# A nanobody against a Burkholderia NUDIX hydrolase

Let's begin with an arginine. It sat on a helix of our target, a NUDIX hydrolase from the Burkholderia cepacia complex, and our starting nanobody ran the backbone of its CDR3 loop right past it, forming hydrogen bonds along the way. Every structure and binding effect I'll describe was predicted by computer, and none was measured at the bench.

Here is the target: MKERATVLCRRGDRILLVARLNARWALPGGKPRPGEPLRDAARRELLEETGLVCGHARHLFRIAGAHKLHHVFLADIAPDAIARPMNEIAHCAWIDAESLGSLNCSQPTPLIVELAFDWLRQPHLVPGVADLDVFAGIAA

And here is the starting nanobody: EVQLVESGGGLVQAGGSLRLFCAASGFTVSSYTMAWLRQAPGKRREWVALISRGGYINYADSVKDRFTISRDNAKNTVSLQMNSLKPEDTAIYFCARFSISTRSLWGQGTQVTVSS

Modelled complex:
């Protein structure tokens, strides 16, 4: 199964989403290059898609989608950095996480965001995300 | 006064079946991501199955094709059908609610013991 680095950029209760022209909203990310660690892929894809420079990418958890295993990283970015749509990305937006239900998002984006916010709200459970191992068998 | 109450745990022989129930009060289960997790003695708590508010379902690889999560909106419950049980399925099983805006809510857990 293909692996994907999936990037969460957070500003308070807002998260960064991207969309290709006429496509559903998704978290930034992509496949690693051959031999590339997933953490490095997370930082590279964020830069390529949005222009954001990531200082540190902390792995939170992994979750199976339809065809990919998503490794979810929290990106450490400067609080005043400006995201810009780059390459194949047509739109970037900082979205209130509570408003995801009103957006046309790709699966599994809303679930990833819900789990990540719950994980981040529980600072005493850092290894507890390992207890919340969302490895699902790949349905497709 | 929101709460989750698990039931249906017990002792079962290997190869047997058991159905767990999670009754929710103070909120509507279909508005949240609901999950089953488990913790065996001396091990980390692991997720087993979840159902998102949009109906997206995920299973841990270890239980795929043996366990089925479902939601009954009329009874405001989430259930876990467990078939082909193995001794390694022995654990305390927890029902949990996840939300972007509030802390996760957990039930008290129900013990499942699978004997050989």
């Amino acid at each position: 199964m293909k692996e994907r680095a999936t990037v969460l950029c957070r500003r308070g209760d807002r998260i960064l989403l991207v969309a290709r022209l006429n496509a559903r909203w998704a978290l930034p990310g992509g496949k690693p290059r051959p031999g590339e660690p997933l953490r490095d892929a997370a930082r590279r894809e964020l830069l390529e898609e949005t222009g954001l420079v990531c200082g540190h990418a902390r792995h939170l958890f992994r979750i199976a989608g339809a065809h990919k295993l998503h490794h979810v990283f929290l990106a450490d970015i400067a609080p005043d950095a400006i995201a810009r749509p780059m390459n194949e990305i047509a739109h970037c937006a900082w979205i209130d996480a509570e408003s995801l239900g009103s957006l046309n998002c790709s699966q599994p984006t809303p679930l990833i965001v819900e789990l990540a916010f719950d994980w981040l709200r529980q600072p005493h459970l850092v290894p507890g995300v390992a207890d919340l191992d969302v490895f699902a068998g790949i349905a497709a | 006064e929101v709460q989750l109450v698990e039931s249906g745990g017990g002792l079962v022989q290997a190869g047997g079946s058991l159905r767990l129930f999670c009754a929710a009060s103070g909120f509507t289960v279909s508005s949240y991501t609901m999950a089953w997790l488990r913790q065996a003695p001396g091990k980390r708590r692991e997720w087993v199955a979840l159902i998102s508010r949009g109906g997206y379902i995920n299973y841990a690889d270890s239980v795929k094709d043996r366990f089925t999560i479902s939601r009954d909106n009329a009874k405001n419950t989430v259930s876990l059908q467990m078939n082909s049980l193995k001794p390694e399925d022995t654990a305390i099983y927890f029902c949990a609610r996840f939300s972007i805006s509030t802390r996760s809510l957990w039930g008290q857990g129900t013990q499942v013991t699978v004997s050989s």

I'll number each chain sequentially, without an antibody numbering scheme. That arginine was the target's Arg121. Nearby, CDR3 met the target's Glu98, Leu115 and Asp118, while CDR2 lay against its Gln107, Pro108 and Leu111. All mutations were in the binder, and each mutant was compared with the best design up to that point, which I'll call the parent sequence.

## The helical surface and the neighbouring strand

We start with I100L, which was predicted to bind the target less readily. The binder's Ile100, in CDR3, had nestled among the target's Ala97, Glu98, Val113, Glu114 and Phe117, with its backbone bonded to Arg121. The leucine mutant gave no reliable pose and was dropped. Leucine is just as greasy but branches farther from the backbone, so shape probably mattered.

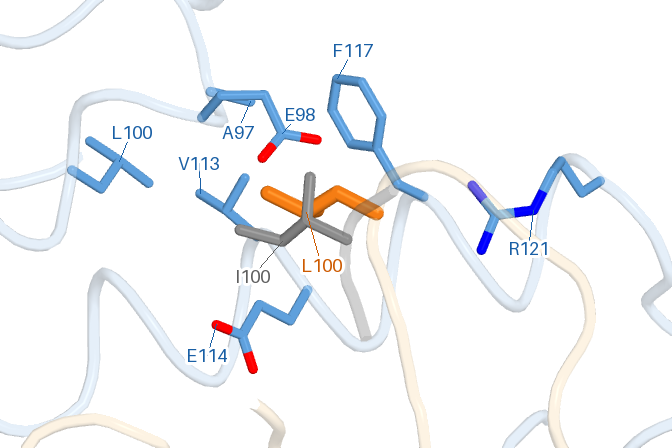
I100L, with the old side chain in gray, the new one in orange and target residues, including Ala97, Val113 and Phe117, in blue. Only one of the repeated predictions is pictured each time, with dashes for its possible hydrogen bonds; a bond that most other predictions lack is treated as absent in the text.

N58T, in CDR2, was expected to strengthen the complex. The binder's asparagine had only grazed the target's Ile63, Ala64 and Leu111. Threonine rested against Ile63 and hydrogen-bonded to the backbone of Ala64. Its methyl and hydroxyl plausibly suited a strand offering both a nonpolar side chain and a backbone partner. This mutant became the parent sequence.

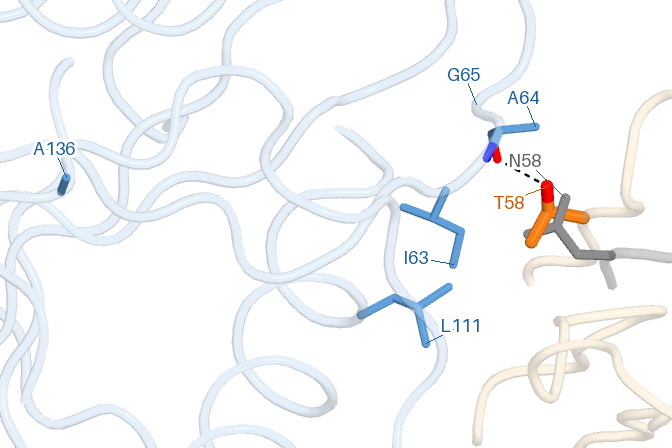
N58T beside the target's Ile63, Ala64 and Leu111.

## CDR3 along Asp118 and Arg121

With F98V, the modelled binder held the target far less firmly. Its Phe98 had lain against the target's Leu115 and Asp118, and with valine no dependable pose emerged. Presumably valine was too short to cover the same surface, so phenylalanine stayed.

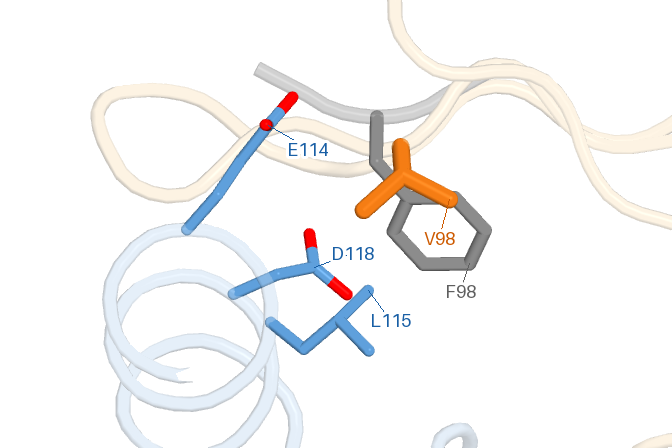
F98V, laid onto the parent's pose, with the target's Glu114, Leu115 and Asp118.

Now consider S99D, which lowered predicted affinity sharply. The binder's Ser99 had bonded to the target's Arg121 through its backbone, and the mutant could not be placed with confidence. You might expect aspartate to welcome an arginine, but the target's Glu114 and Asp118 were also close and may have repelled it. Serine stayed.

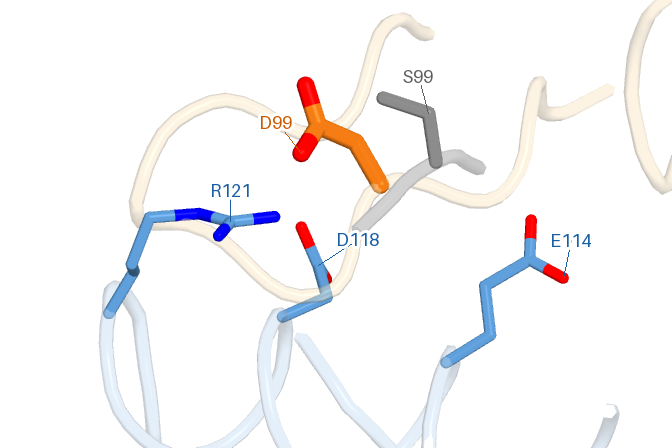
S99D, laid onto the parent's pose, with the target's Glu114, Asp118 and Arg121.

S101V and S104N came together, and computed binding fell a long way. In this parent, the binder's Ser101 only brushed the target's Glu98 and Arg121, while Ser104 bonded to Asp118 through both backbone and side chain. The mutant had no trustworthy pose and was discarded. Disturbing Ser104 looked the likelier cause, but the pair could not be separated.

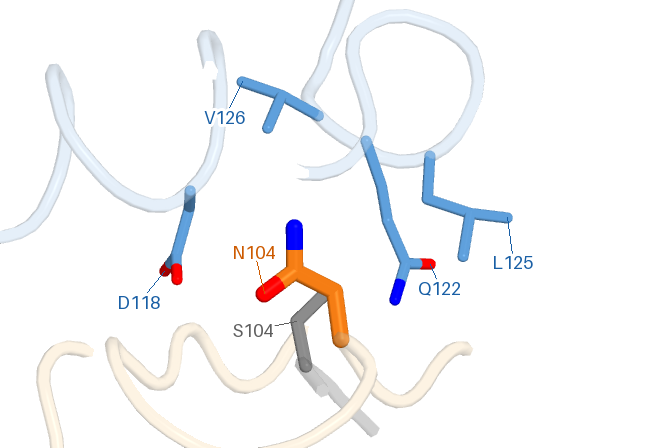
S104N with the target's Asp118, Gln122, Leu125 and Val126.

The pair S52K and T102E was expected to weaken the complex greatly. In CDR2, Ser52 had been at the fringe of the target's Leu111; in CDR3, Thr102 had offered its backbone to Arg121. The mutant's position was uncertain, and neither mutation was kept. A long, charged lysine might have fitted poorly beside leucine, though this mutant alone could not assign the blame.

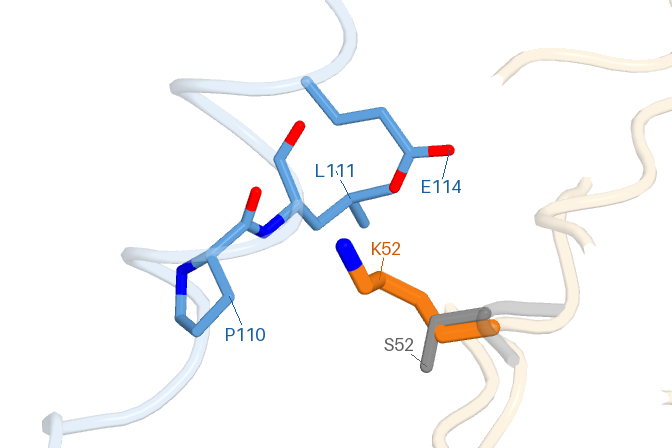
S52K, laid onto the parent's pose, with the target's Pro110, Leu111 and Glu114.

With S104H alone, the predicted hold on the target was much looser. Serine had hydrogen-bonded to the target's Asp118, whereas histidine yielded no convincing arrangement. I infer that a small hydroxyl could fit against this helix where a ring could not. Serine remained.

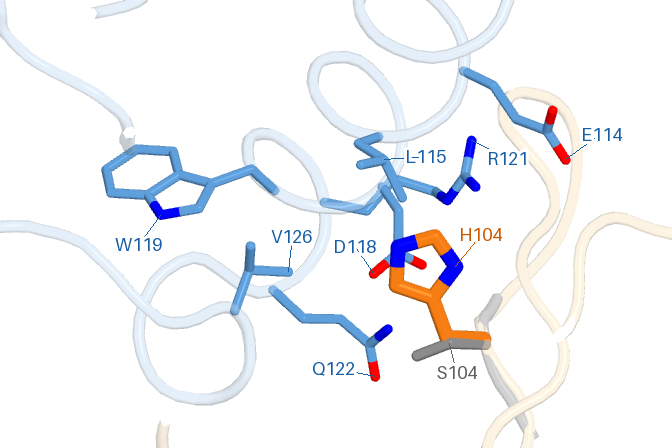
S104H among the target's Asp118, Arg121 and Gln122.

## The aromatic contact and the middle of CDR3

Consider F98Y, which raised predicted affinity by a large margin. Tyrosine lay on the target's Leu115 and Asp118, just as phenylalanine had. Elsewhere, the binder's framework Trp47 gained contact with the target's Phe61, and its Thr33 lost contact with Leu111. The added hydroxyl may have suited this partly polar patch, but no new hydrogen bond appeared, and the contacts did not fully explain the gain. This became the parent sequence.

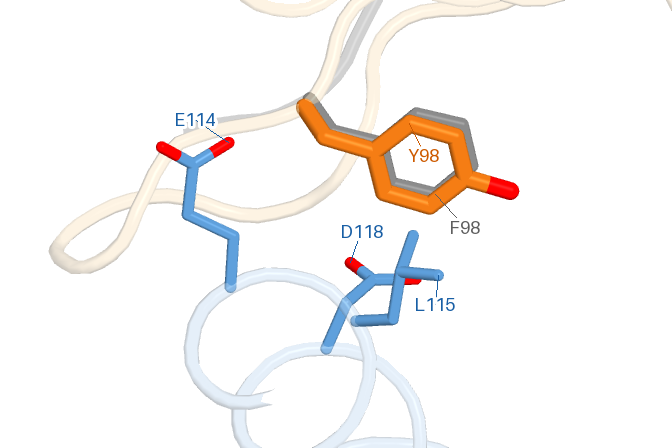
F98Y against the target's Glu114, Leu115 and Asp118.

Next came S101K with T102E, and the binder was predicted to engage the target more readily. Ser101 had hydrogen-bonded to the target's Glu98 in this parent; lysine now lay along that glutamate and formed a salt bridge. The binder's Glu102 kept threonine's backbone bond to Arg121. The salt bridge is a tempting explanation, though neither mutation was tested alone. Both entered the parent sequence, so glutamate at 102 was at least acceptable in this setting.

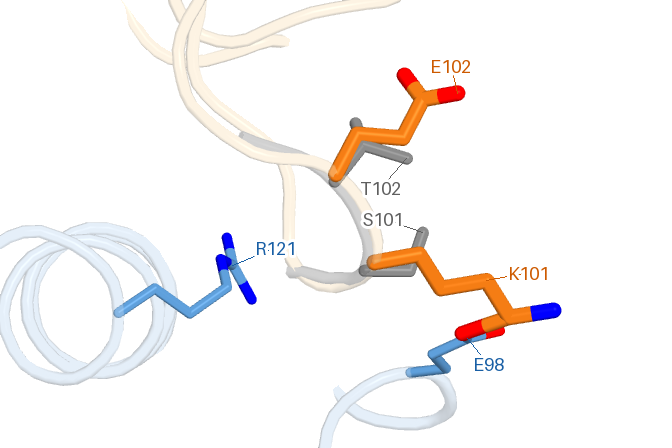
S101K and T102E with the target's Glu98 and Arg121.

K101F was expected to leave the complex much weaker. The salt bridge to the target's Glu98 vanished, the binder shifted, and phenylalanine lay against Asp118, Trp119, Gln122 and Leu125 instead. The binder's Trp47, Ile100 and Arg103 lost touch with the target's Val126, Glu98 and Gln122, respectively. The ring's new contacts apparently could not repay those losses, so lysine stayed.

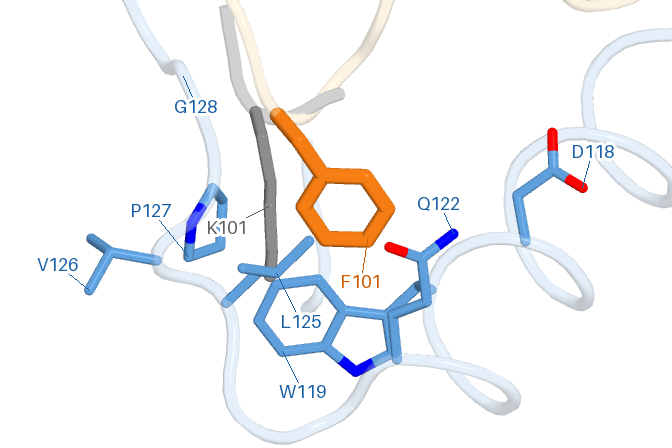
K101F, with the old binder laid onto the new pose, near the target's Asp118, Trp119, Gln122 and Leu125.

## CDR2 at the target's loops, CDR3 at its helices

With Y59L, in CDR2, the modelled binder held on about as firmly as before. Tyrosine and leucine alike only skimmed the target's Ala64, which probably explains the indifference. The binder's Thr33 regained contact with Leu111, but the parent sequence stood.

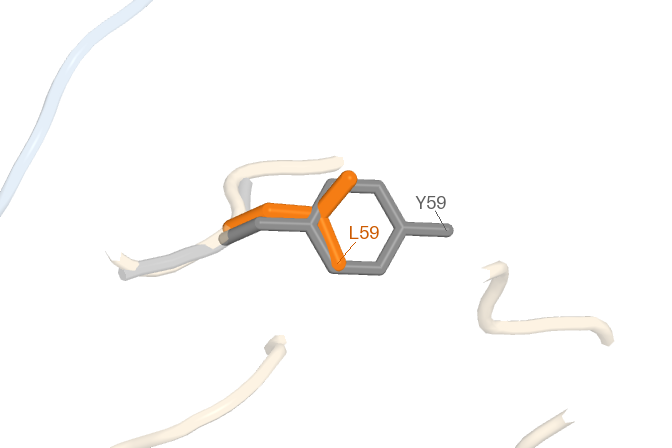
Y59L, with no target residue close enough to be drawn.

Now take Y56S with S104T, which lowered computed affinity steeply. In CDR2, Tyr56 had covered the target's Gln107, Pro108 and Leu111 and bonded to the backbone of Ala66. Ser104 had bonded to Asp118 and Gln122. The mutant found no credible pose and was set aside. Serine lacks tyrosine's ring and reach, and threonine adds a methyl that might crowd the helix; either could have been responsible.

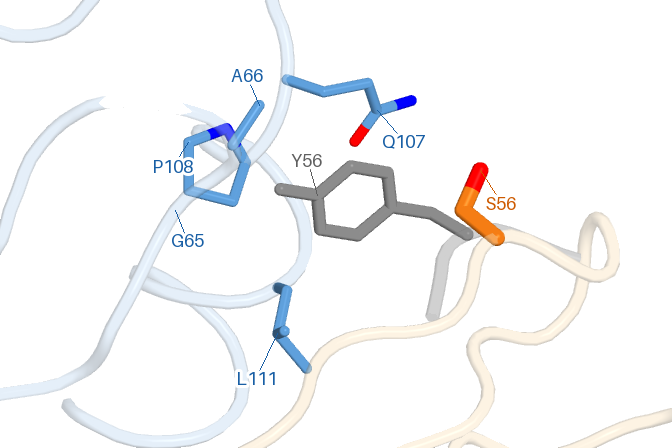
Y56S, laid onto the parent's pose, with the target's Ala66, Gln107, Pro108 and Leu111.

I100L returned alongside R103G, and the binder was predicted to bind less readily. Leucine kept the target's Ala97, Glu98 and Phe117 and the backbone bond to Arg121, but lost Val113 and Glu114. Glycine gave up arginine's contact with Gln122 and only grazed Asp118 and Arg121. The binder shifted: its Leu50 and Thr58 gained the target's Ile63, while its Trp47 and Trp106 lost Val126 and Leu125. This fitted the earlier suggestion that leucine was the poorer shape, though glycine may have contributed. Neither was kept.

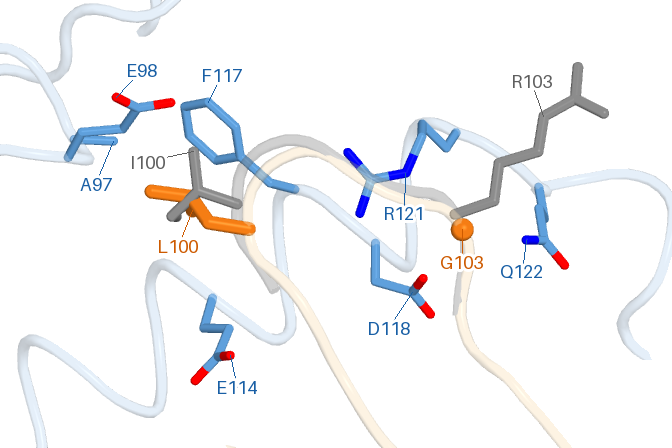
I100L and R103G with the target's Ala97, Glu98, Phe117, Arg121 and Gln122.

Y56R was expected to weaken the complex severely. Tyrosine had spanned the target's loops from Ala66 to Pro108, while arginine left the pose unresolved. Aromatic rings sit well against proline and leucine, and a flexible, charged chain was probably a poor substitute. Tyrosine stayed.

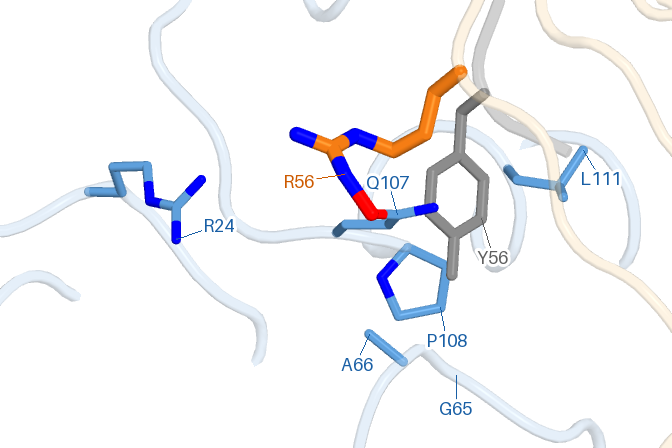
Y56R with the target's Arg24, Ala66, Gln107, Pro108 and Leu111.

With R103K, the predicted grip was essentially unchanged. Lysine leaned on the target's Gln122 as arginine had, suggesting that either long, basic side chain could serve. The parent sequence kept its arginine.

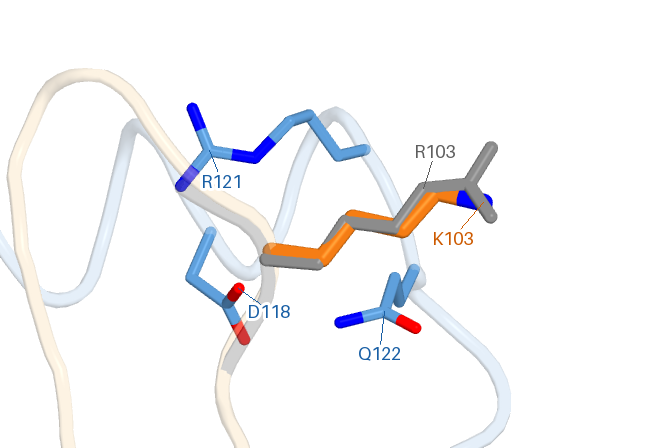
R103K beside the target's Asp118, Arg121 and Gln122.

## The patch at Leu115 and Asp118

Consider Y98N, which cut predicted affinity drastically. The binder's tyrosine had covered the target's Leu115 and Asp118, and asparagine gave no well-defined complex. Polarity without the ring's broad surface was apparently not enough, so tyrosine remained.

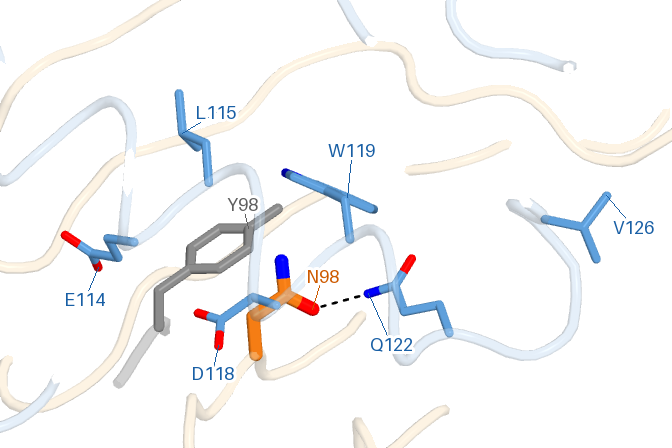
Y98N with the target's Leu115, Asp118 and Gln122.

Then came Y98W, predicted to bind far less readily. Tryptophan offered a larger aromatic surface to the same target residues, Leu115 and Asp118, yet the mutant could not be positioned reliably. Together with the valine and asparagine results, this suggested a space fitted to a single six-membered ring. Tyrosine stayed.

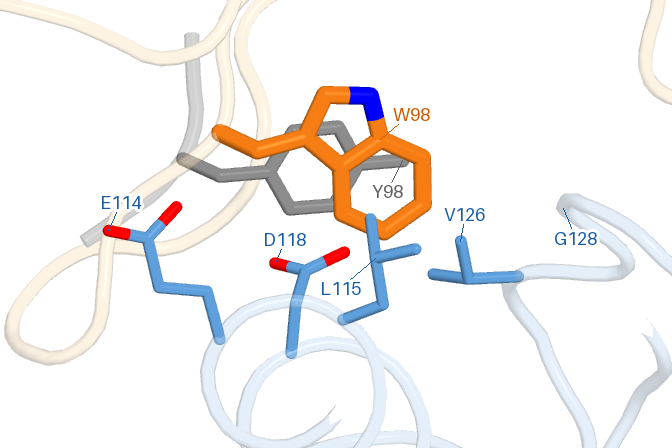
Y98W with the target's Leu115, Asp118 and Val126.

## The whole interface

The best design carried N58T, F98Y, S101K and T102E. It was predicted to bind far better than the starting nanobody, with a confidently modelled interface.

Here is its sequence: EVQLVESGGGLVQAGGSLRLFCAASGFTVSSYTMAWLRQAPGKRREWVALISRGGYITYADSVKDRFTISRDNAKNTVSLQMNSLKPEDTAIYFCARYSIKERSLWGQGTQVTVSS

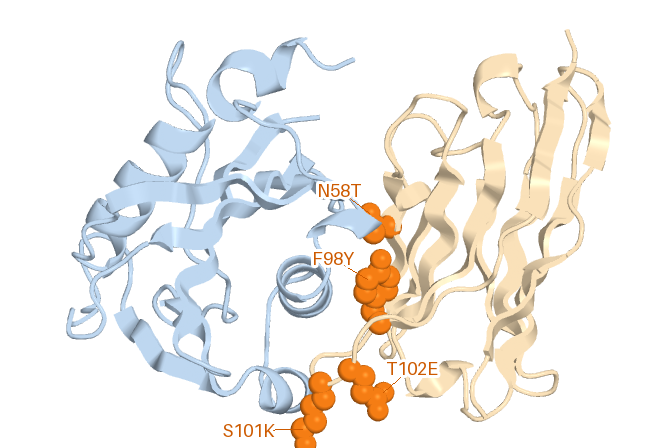
The final complex, with the target in pale blue, the binder in pale orange and side chains that differ from the start as orange spheres.

So what does this target want? The predictions favored a CDR3 closely fitted to its helices. That meant tyrosine at binder position 98 over the target's Leu115 and Asp118, isoleucine at 100 reaching Val113 and Phe117, and a small serine at 104 bonding to Asp118 and Gln122. The backbone of binder residues 99, 100 and 102 held the target's Arg121. Lysine at 101, facing the target's Glu98, was favored in company with glutamate at 102.

In CDR2, the predictions favored tyrosine at 56 across the target's loops and threonine at 58 against the backbone of Ala64. The binder's Trp47, Leu50 and Trp106 supplied further nonpolar contact, and its Thr33 bonded to the target's Glu114, though these were never varied. Position 59 tolerated leucine, and 103 tolerated lysine.

The predictions argued against much smaller or larger side chains at 98, aspartate at 99, leucine at 100, phenylalanine at 101, arginine at 56 and extra bulk at 104. They favored keeping the shapes that already fitted, then adding polar groups where the target's surface could accommodate them.